User: The target is a bacterial prophage maintenance system killer protein, possibly just one domain of it. What is its binding site like for this nanobody?

Target sequence: MTAERHEPRWLSRLVLDAIQHDTIATHGGLPGFRDESALESALTRPRHRFAYGETADVAELGAAYGYAIARNHPYVDGNKRTAFLAMVVFVELNGLRFEATEADVVDVMLRLAAGEIQEADLAEWLRKRTAARS

Starting nanobody: EVQLVESGGGLVQPGGSLRLSCAASGFFIIIYTMSWVRQAPGKGLEWIGRIYIDGSTKYNPSLQSLVTISRDNSKNTLYLQMNSLRAEDTATYYCARGGLVFSGTPGYWGQGTTVTVSS

Predicted structure:
């Protein structure tokens, strides 16, 4: 029985900027925003979900980041990798451990980019791959 | 280019203390799990501990009373505090970028800094 909802540690702009920088430095592409307000909208989505969601767990909130970044396309390049990394960094920031095979990661990123995965399914994908730290 | 540069090694007397630094460039340590490992002369690698993205730490149980890992995200620098040093702590000490935010990204290691514990 949950005694109270624990507010998670949220991704900051500084953390998102670090993720994007790393994505571009590792995989190439042009840095910068296509639409900076689209990023601000994406960062608001999980906070809104937490405020109005009775059962939003860390996986659901992480998926809200990933889904919103992938769909809002705020950057010139690296949107799907940044979306994926935002999910992973969020769950790790909140004391959980993410683990997945490379094949699983490639598959979910391709489906996310193609618009072939819904936010709830992304949350379940993430939930199955997160656990308490050992 | 990802680089990890360890420093702070040297000669120290038994019972002494030493703080090692690991300056990271080409990435931000705030989004990675970071680790310290060591290799004594003629021995294999021994894991010392790690610091997770949330700032919590985990240590090799045989070393946990002697070491503390910390970081300064604004300086992009990882630290290893070692206390009550013994001759058996003589080793080359390495920092490593661990897993993973990126599944499948190879681990990166520094060049190492040598600590010698001797009278």
């Amino acid at each position: 029985m949950t005694a109270e909802r624990h507010e998670p540690r949220w991704l900051s702009r500084l953390v998102l900027d670090a993720i994007q920088h790393d994505t571009i430095a590792t995989h190439g592409g042009l840095p910068g925003f296509r639409d900076e307000s689209a990023l601000e909208s994406a960062l608001t989505r999980p906070r809104h979900r937490f405020a109005y969601g009775e059962t939003a767990d860390v996986a659901e909130l992480g998926a809200a980041y990933g889904y919103a970044i992938a769909r809002n396309h705020p950057y010139v390049d690296g949107n799907k990798r940044t979306a994926f990394l935002a999910m992973v960094v969020f769950v790790e920031l909140n004391g959980l451990r993410f683990e997945a095979t490379e094949a699983d990661v490639v598959d979910v990123m391709l489906r996310l980019a193609a618009g072939e995965i819904q936010e709830a399914d992304l949350a379940e994908w993430l939930r199955k791959r997160t656990a308490a730290r050992s | 280019e990802v680089q990890l540069v360890e420093s702070g090694g040297g000669l120290v007397q038994p019972g002494g203390s030493l703080r090692l630094s690991c300056a990271a460039s080409g990435f931000f340590i705030i989004i990675y799990t970071m680790s310290w490992v060591r290799q004594a002369p003629g021995k294999g690698l021994e894991w010392i501990g790690r610091i997770y993205i949330d700032g919590s730490t985990k240590y090799n149980p045989s070393l946990q009373s002697l070491v503390t890992i910390s970081r300064d995200n604004s300086k992009n620098t990882l630290y290893l505090q070692m206390n009550s040093l013994r001759a058996e702590d003589t080793a080359t000490y390495y920092c490593a970028r661990g897993g993973l935010v990126f599944s499948g990204t190879p681990g990166y290691w520094g060049q190492g800094t040598t600590v010698t514990v001797s009278s």

Expert: The site is largely helical. Nonpolar target residues such as Ala18, Ile19, Leu85 and Val89 lie alongside acidic Asp22 and Glu92, while loops supply Arg9, Arg97 and Arg133. Numbering is sequential along each chain, not an antibody scheme. All structures and outcomes here are computed from models of the interface, not measured. Each variant is compared with the reference, the best design so far, initially the starting nanobody.

User: What happens with aspartate in place of Tyr52?

Expert: In the binder's CDR2, Tyr52 rests against target Arg133. Predicted binding is weaker with the replacement. No reliable pose emerges, so it is only an inference that the added negative charge fails to make up for the ring here.

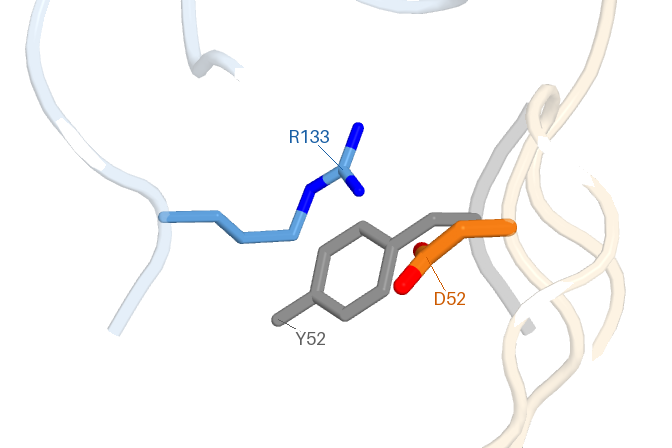
Aspartate in place of Tyr52 near target Arg133, with the old side chain gray, the new one orange and target residues blue. Dashes in these pictures mark polar contacts in a single prediction; the text counts only contacts that most of the models share.

User: And glutamine in place of Asp54, with asparagine in place of Lys58?

Expert: Both are in CDR2. Asp54 forms a salt bridge with target Arg133, touches Leu93 and has a backbone hydrogen bond to Arg9, while Lys58 hydrogen-bonds to the backbone of target Ser134. The calculation disfavors the pair. The pose is uncertain, and the loss of either charge could be responsible.

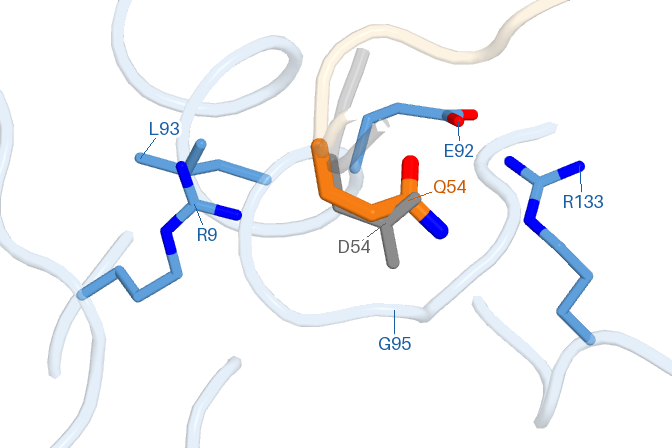
Glutamine in place of Asp54, with target Arg9, Leu93 and Arg133.

User: What about arginine in place of Asp54?

Expert: This changes only the salt-bridge partner of target Arg133. The variant is far inferior by the score. Its contacts cannot be assigned, but a long, positive side chain would plausibly be repelled by target Arg9 and Arg133.

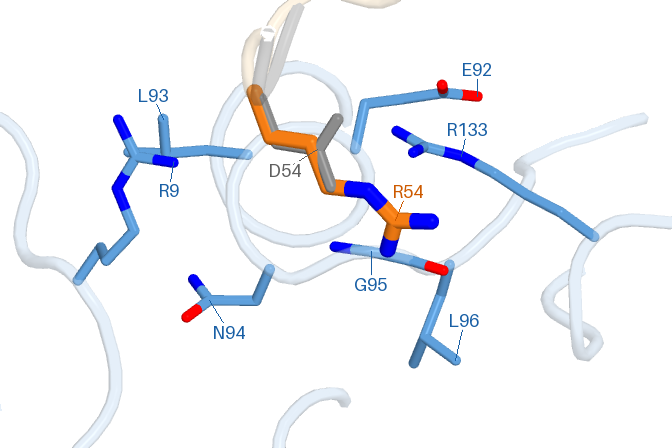
Arginine in place of Asp54, laid onto the reference pose near target Arg9, Glu92 and Arg133.

User: How does aspartate in place of Tyr52 fare alongside leucine in place of Val101?

Expert: Tyr52 meets target Arg133, and Val101 in CDR3 only grazes target Phe84 and Leu85. Predicted binding is weaker, with no dependable pose. Leucine evidently does not rescue the aspartate, though its own effect is unknown.

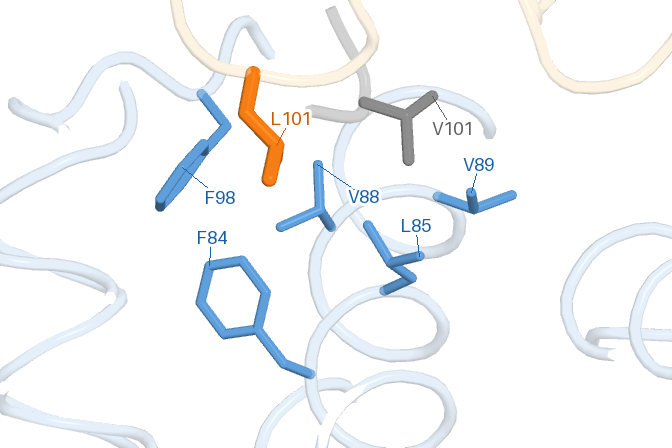
Leucine in place of Val101, with target Phe84, Leu85 and Val88.

User: What does isoleucine in place of Val101 do?

Expert: It enlarges the side chain skimming target Phe84 and Leu85. The score is essentially unchanged, so the reference stays. Isoleucine settles against target Phe84 and Val105, but that added contact brings no clear advantage.

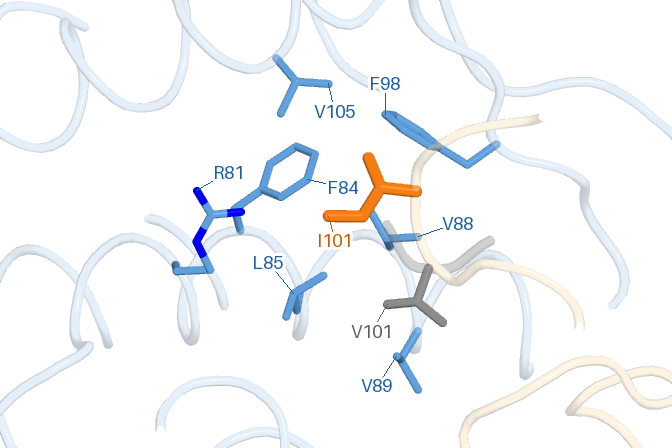
Isoleucine in place of Val101, with target Phe84, Leu85 and Val105.

User: What about histidine in place of Phe28 and threonine in place of Asp54?

Expert: Phe28 in CDR1 lies against target Ala18 and His21, and Asp54 pairs with target Arg133. This variant is disfavored by the calculation and cannot be placed reliably. A more polar ring, the missing negative charge or both may be the cause.

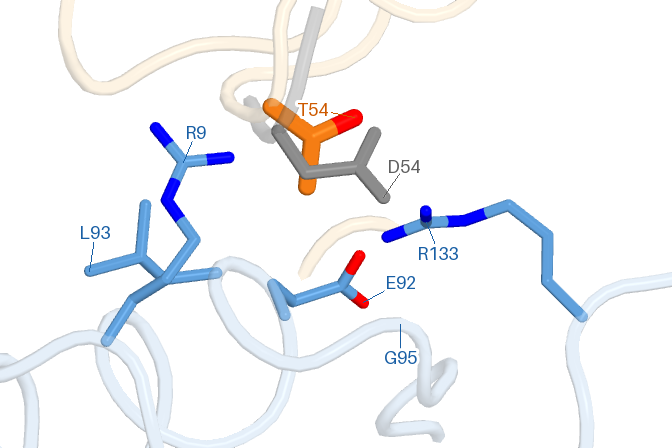
Threonine in place of Asp54, with target Arg9, Leu93 and Arg133.

User: And leucine in place of Ile31?

Expert: Ile31 in CDR1 nestles among target Ala18, Ile19, Asp22 and Val89. Leucine is inferior by the score. The geometry is unresolved, but since the two side chains are equal in size and both nonpolar, shape probably matters here.

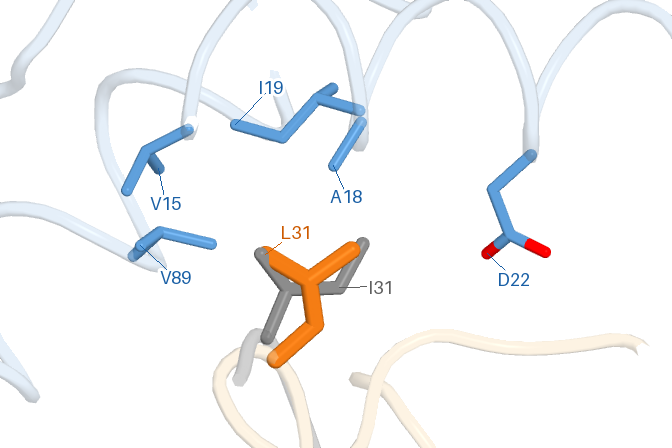
Leucine in place of Ile31, with target Ala18, Ile19, Asp22 and Val89.

User: How about valine in place of Ile31, with isoleucine in place of Val101?

Expert: Ile31 occupies that same patch, while Val101 brushes target Phe84 and Leu85. Predicted binding weakens, and no trustworthy pose results. Isoleucine at 101 is neutral alone, so suspicion falls on the valine, which may be too short to fill the patch.

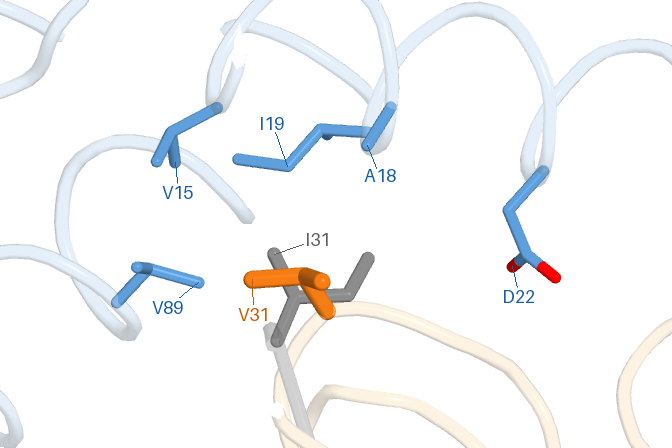
Valine in place of Ile31, with target Ala18, Ile19 and Val89.

User: What comes of methionine in place of Phe28 and arginine in place of Ser103?

Expert: Phe28 touches target Ala18 and His21, whereas Ser103 in CDR3 has no consistent partner. The calculation rates this variant about level with the reference, which stays. Methionine keeps only the Ala18 contact, and binder Ile30 reaches target Val15. Arginine forms a salt bridge with target Glu99 but sits near the target's positive Arg97, so gains and losses may cancel.

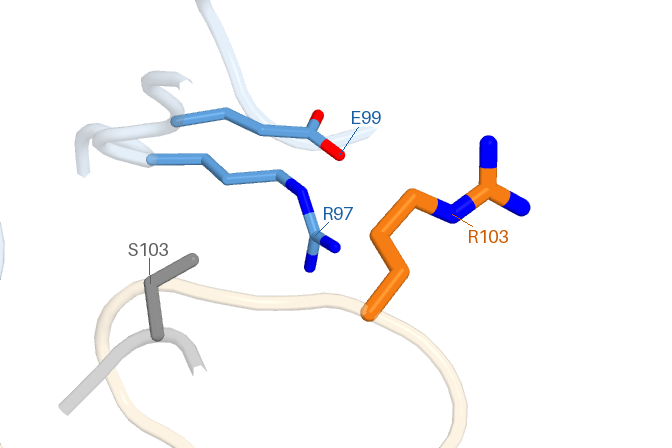
Arginine in place of Ser103 near target Arg97 and Glu99, with the old binder laid onto the new pose.

User: And leucine in place of Ile53, with proline in place of Phe102?

Expert: Ile53 in CDR2 leans on target Glu92 and Leu93, and Phe102 in CDR3 makes no lasting contact. Predicted binding is about the same, and neither replacement is kept. Leucine meets target Val89 and Glu92, proline meets target Glu99, and binder Ile30 touches target Val15. This looks like an exchange of comparable contacts.

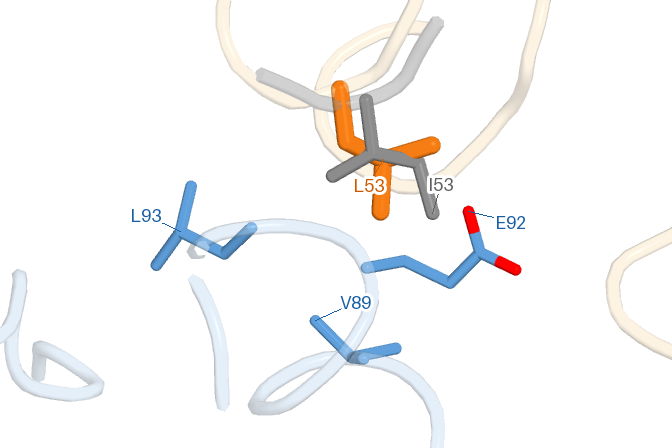
Leucine in place of Ile53, with target Val89, Glu92 and Leu93.

User: What about tyrosine in place of Gly104?

Expert: Gly104 in CDR3 has no stable contact with the target. The replacement is favored by the calculation, and this variant becomes the reference. Tyrosine lies against target Glu92 and Arg97 and hydrogen-bonds to Glu92. Binder Ile30 and Leu100 also gain contacts with target Val15 and Val88, respectively. A ring with a hydroxyl probably suits these long, charged side chains, and replacing glycine may also steady the loop.

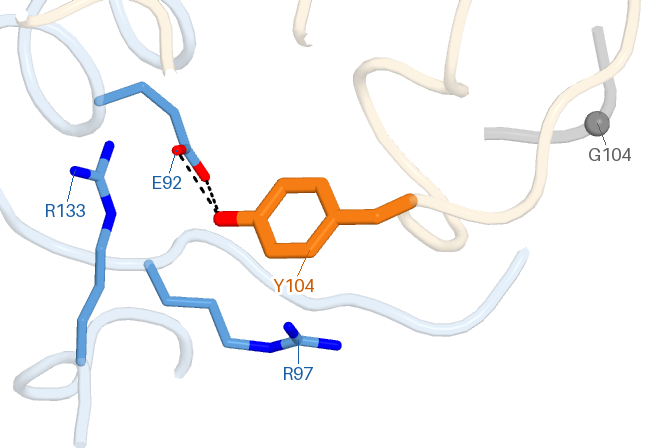
Tyrosine in place of Gly104 near target Glu92, Arg97 and Arg133, with the old binder laid onto the new pose.

User: What happens with serine in place of Leu100 and tyrosine in place of Phe102?

Expert: In the reference's CDR3, Leu100 touches target Val88 and Val89, and Phe102 now touches target Thr101 and Glu102. Predicted binding is far stronger, so both replacements join Tyr104 in the reference.

Serine has no regular partner, but Tyr102 sits against target Phe84, Leu85, Phe98 and Val105 and hydrogen-bonds to target Glu102. Binder Val101 trades target Phe84 for Leu85. Covering a nonpolar patch while satisfying the hydroxyl is a plausible explanation, and the smaller serine may let the loop settle, but neither replacement can be credited alone.

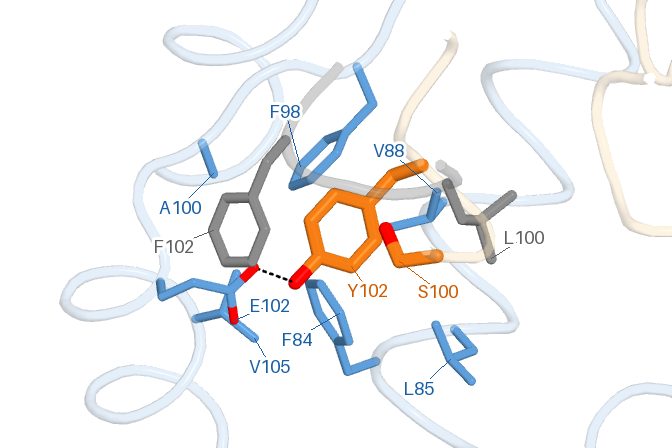
Tyrosine in place of Phe102 and serine in place of Leu100 near target Phe84, Val88, Phe98 and Glu102, with the old binder laid onto the new pose.

User: How about tyrosine in place of Ile31 and glutamate in place of Ile53?

Expert: Ile31 contacts target Ala18, Ile19, Asp22 and Val89, and Ile53 contacts target Glu92 and Leu93. The calculation strongly disfavors this variant and leaves its placement unclear. Tyrosine may crowd the first patch, and glutamate may be repelled by Glu92.

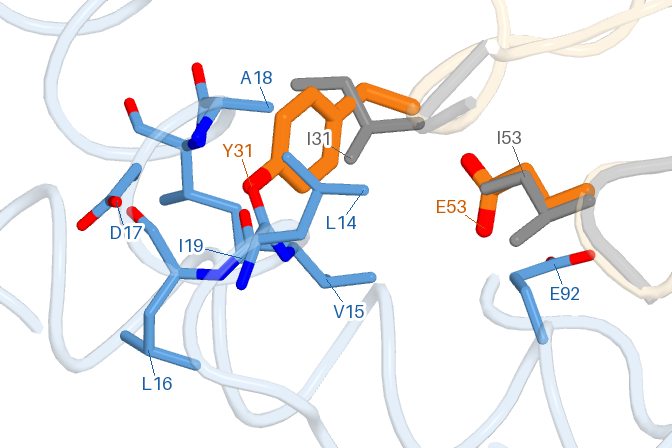
Glutamate in place of Ile53 and tyrosine in place of Ile31, laid onto the reference pose near target Ala18, Ile19 and Glu92.

User: What does aspartate in place of Tyr52 do in this reference?

Expert: Tyr52 still rests on target Arg133. The score hardly moves, and tyrosine stays. Aspartate forms salt bridges with target Arg97 and Arg133, though binder Arg50 comes near the like-charged Arg97. Binder Tyr104 swaps a hydrogen bond to Arg133 for one to the backbone of target Phe98. The same replacement is disfavored in the starting design, so the altered CDR3 perhaps holds the complex well enough to accommodate it.

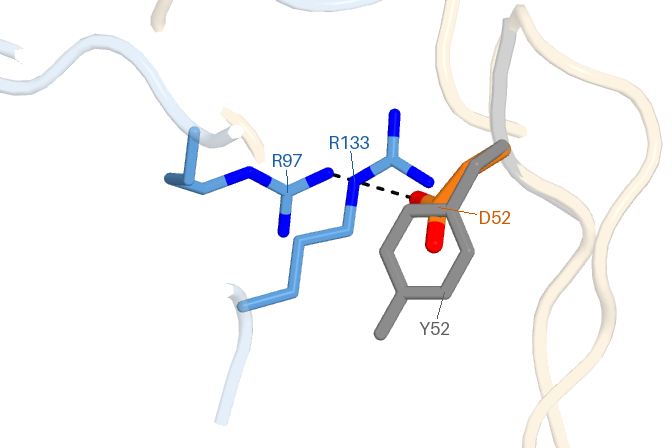
Aspartate in place of Tyr52, with target Arg97 and Arg133.

User: And threonine in place of Ile53, with aspartate in place of Tyr102?

Expert: Ile53 meets target Glu92 and Leu93, while Tyr102 covers the patch around target Phe84 and bonds to target Glu102. By the score, the pair is far inferior. No pose is dependable, but both replacements remove nonpolar surface, and aspartate could bring a negative charge close to Glu102.

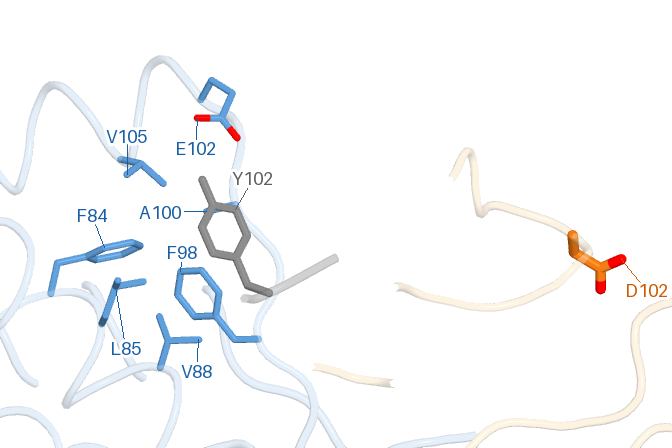
Aspartate in place of Tyr102, laid onto the reference pose near target Phe84, Phe98 and Glu102.

User: What about glutamine in place of Tyr32?

Expert: Tyr32 in CDR1 lies against target Asp22 and hydrogen-bonds to it. Predicted binding is far weaker. Glutamine scarcely reaches Asp22, and the binder shifts. Binder Phe28 gains a backbone hydrogen bond to Asp22, and binder Val101 moves from target Leu85 to Glu102. Binder Tyr102 and Tyr104 lose their hydrogen bonds to target Glu102 and Glu92, which suggests that Tyr32 helps position the whole interface.

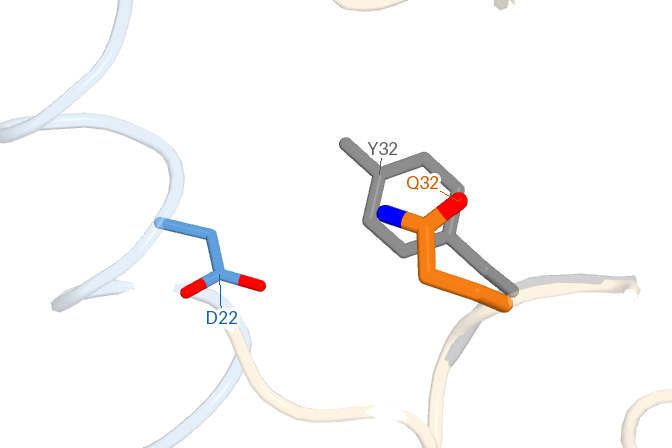
Glutamine in place of Tyr32, with target Asp22.

User: How do leucine in place of Ile31 and asparagine in place of Tyr52 fare?

Expert: Ile31 touches target Ala18, Ile19, Asp22 and Val89, and Tyr52 touches target Arg133. The calculation disfavors the combination. Leucine retains only Ala18 and Ile19, while asparagine still meets Arg133. Binder Lys58 gains contact with target Ser134, but binder Ile30, Tyr32 and Tyr104 lose their close fit against target Val15, Asp22 and Glu92, respectively. A poorer shape at 31 would agree with leucine's result alone, although asparagine may contribute.

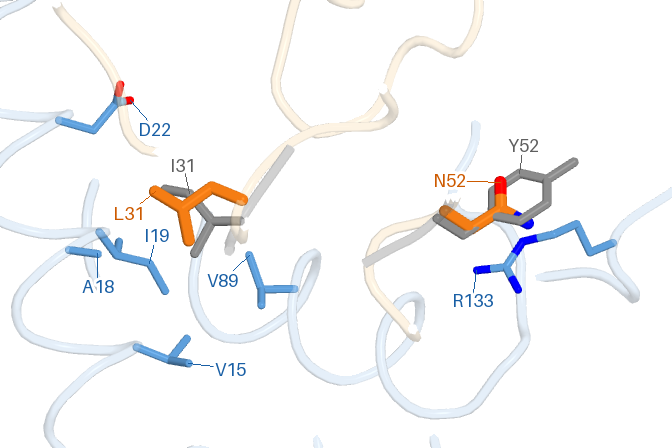
Leucine in place of Ile31 and asparagine in place of Tyr52, with target Ala18, Ile19, Asp22, Val89 and Arg133.

User: And tryptophan in place of Asp54, with tyrosine in place of Val101?

Expert: Asp54 engages target Arg9, Leu93 and Arg133, and Val101 rests on target Leu85. This variant is far inferior by the score, with no reliable pose. Losing the salt bridge and crowding the interface with large rings are both plausible causes.

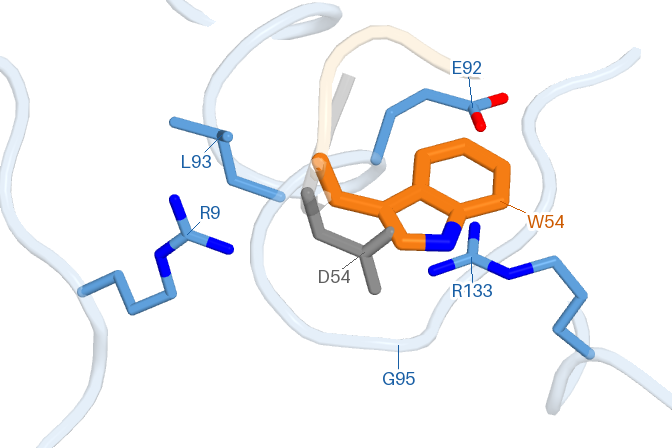
Tryptophan in place of Asp54, with target Arg9, Leu93 and Arg133.

User: Which design ranks highest overall?

Expert: It is the variant with serine in place of Leu100, tyrosine in place of Phe102 and tyrosine in place of Gly104. Its predicted binding is far stronger than the starting nanobody's, and its interface is modelled with confidence.

Its sequence: EVQLVESGGGLVQPGGSLRLSCAASGFFIIIYTMSWVRQAPGKGLEWIGRIYIDGSTKYNPSLQSLVTISRDNSKNTLYLQMNSLRAEDTATYYCARGGSVYSYTPGYWGQGTTVTVSS

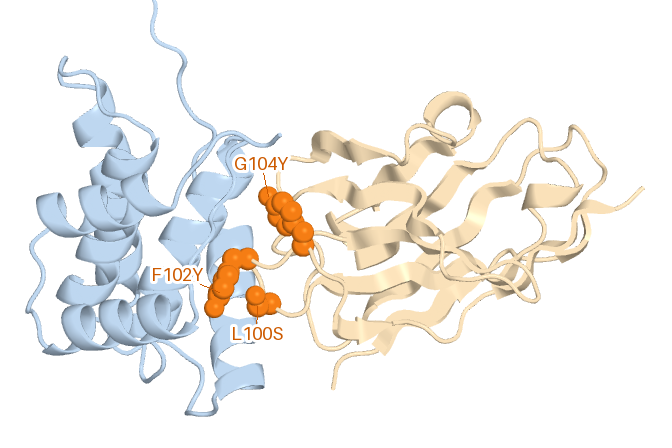
The whole final complex, with the target pale blue, the binder pale orange and side chains that differ from the start as orange spheres.

User: What does this target want from a binder?

Expert: The predictions favor contact from all three loops. In CDR1, they favor isoleucine at 31 against target Ala18, Ile19 and Val89, and tyrosine at 32 bonding to target Asp22. In CDR2, they favor aspartate at 54 beside the target's arginines and a nonpolar side chain at 53, while tolerance at 52 depends on the rest of the binder. In CDR3, they favor tyrosine at 104 against target Glu92 and Arg97, and tyrosine at 102 on the patch around target Phe84, accompanied by serine at 100. These tyrosines each combine close packing with a hydrogen bond to an acidic target residue.

The calculations argue against reshaping Ile31, putting glutamine at 32 or reversing the charge at 54. Acidic residues at 53 or 102 also look unsuitable, though that evidence comes only from paired replacements.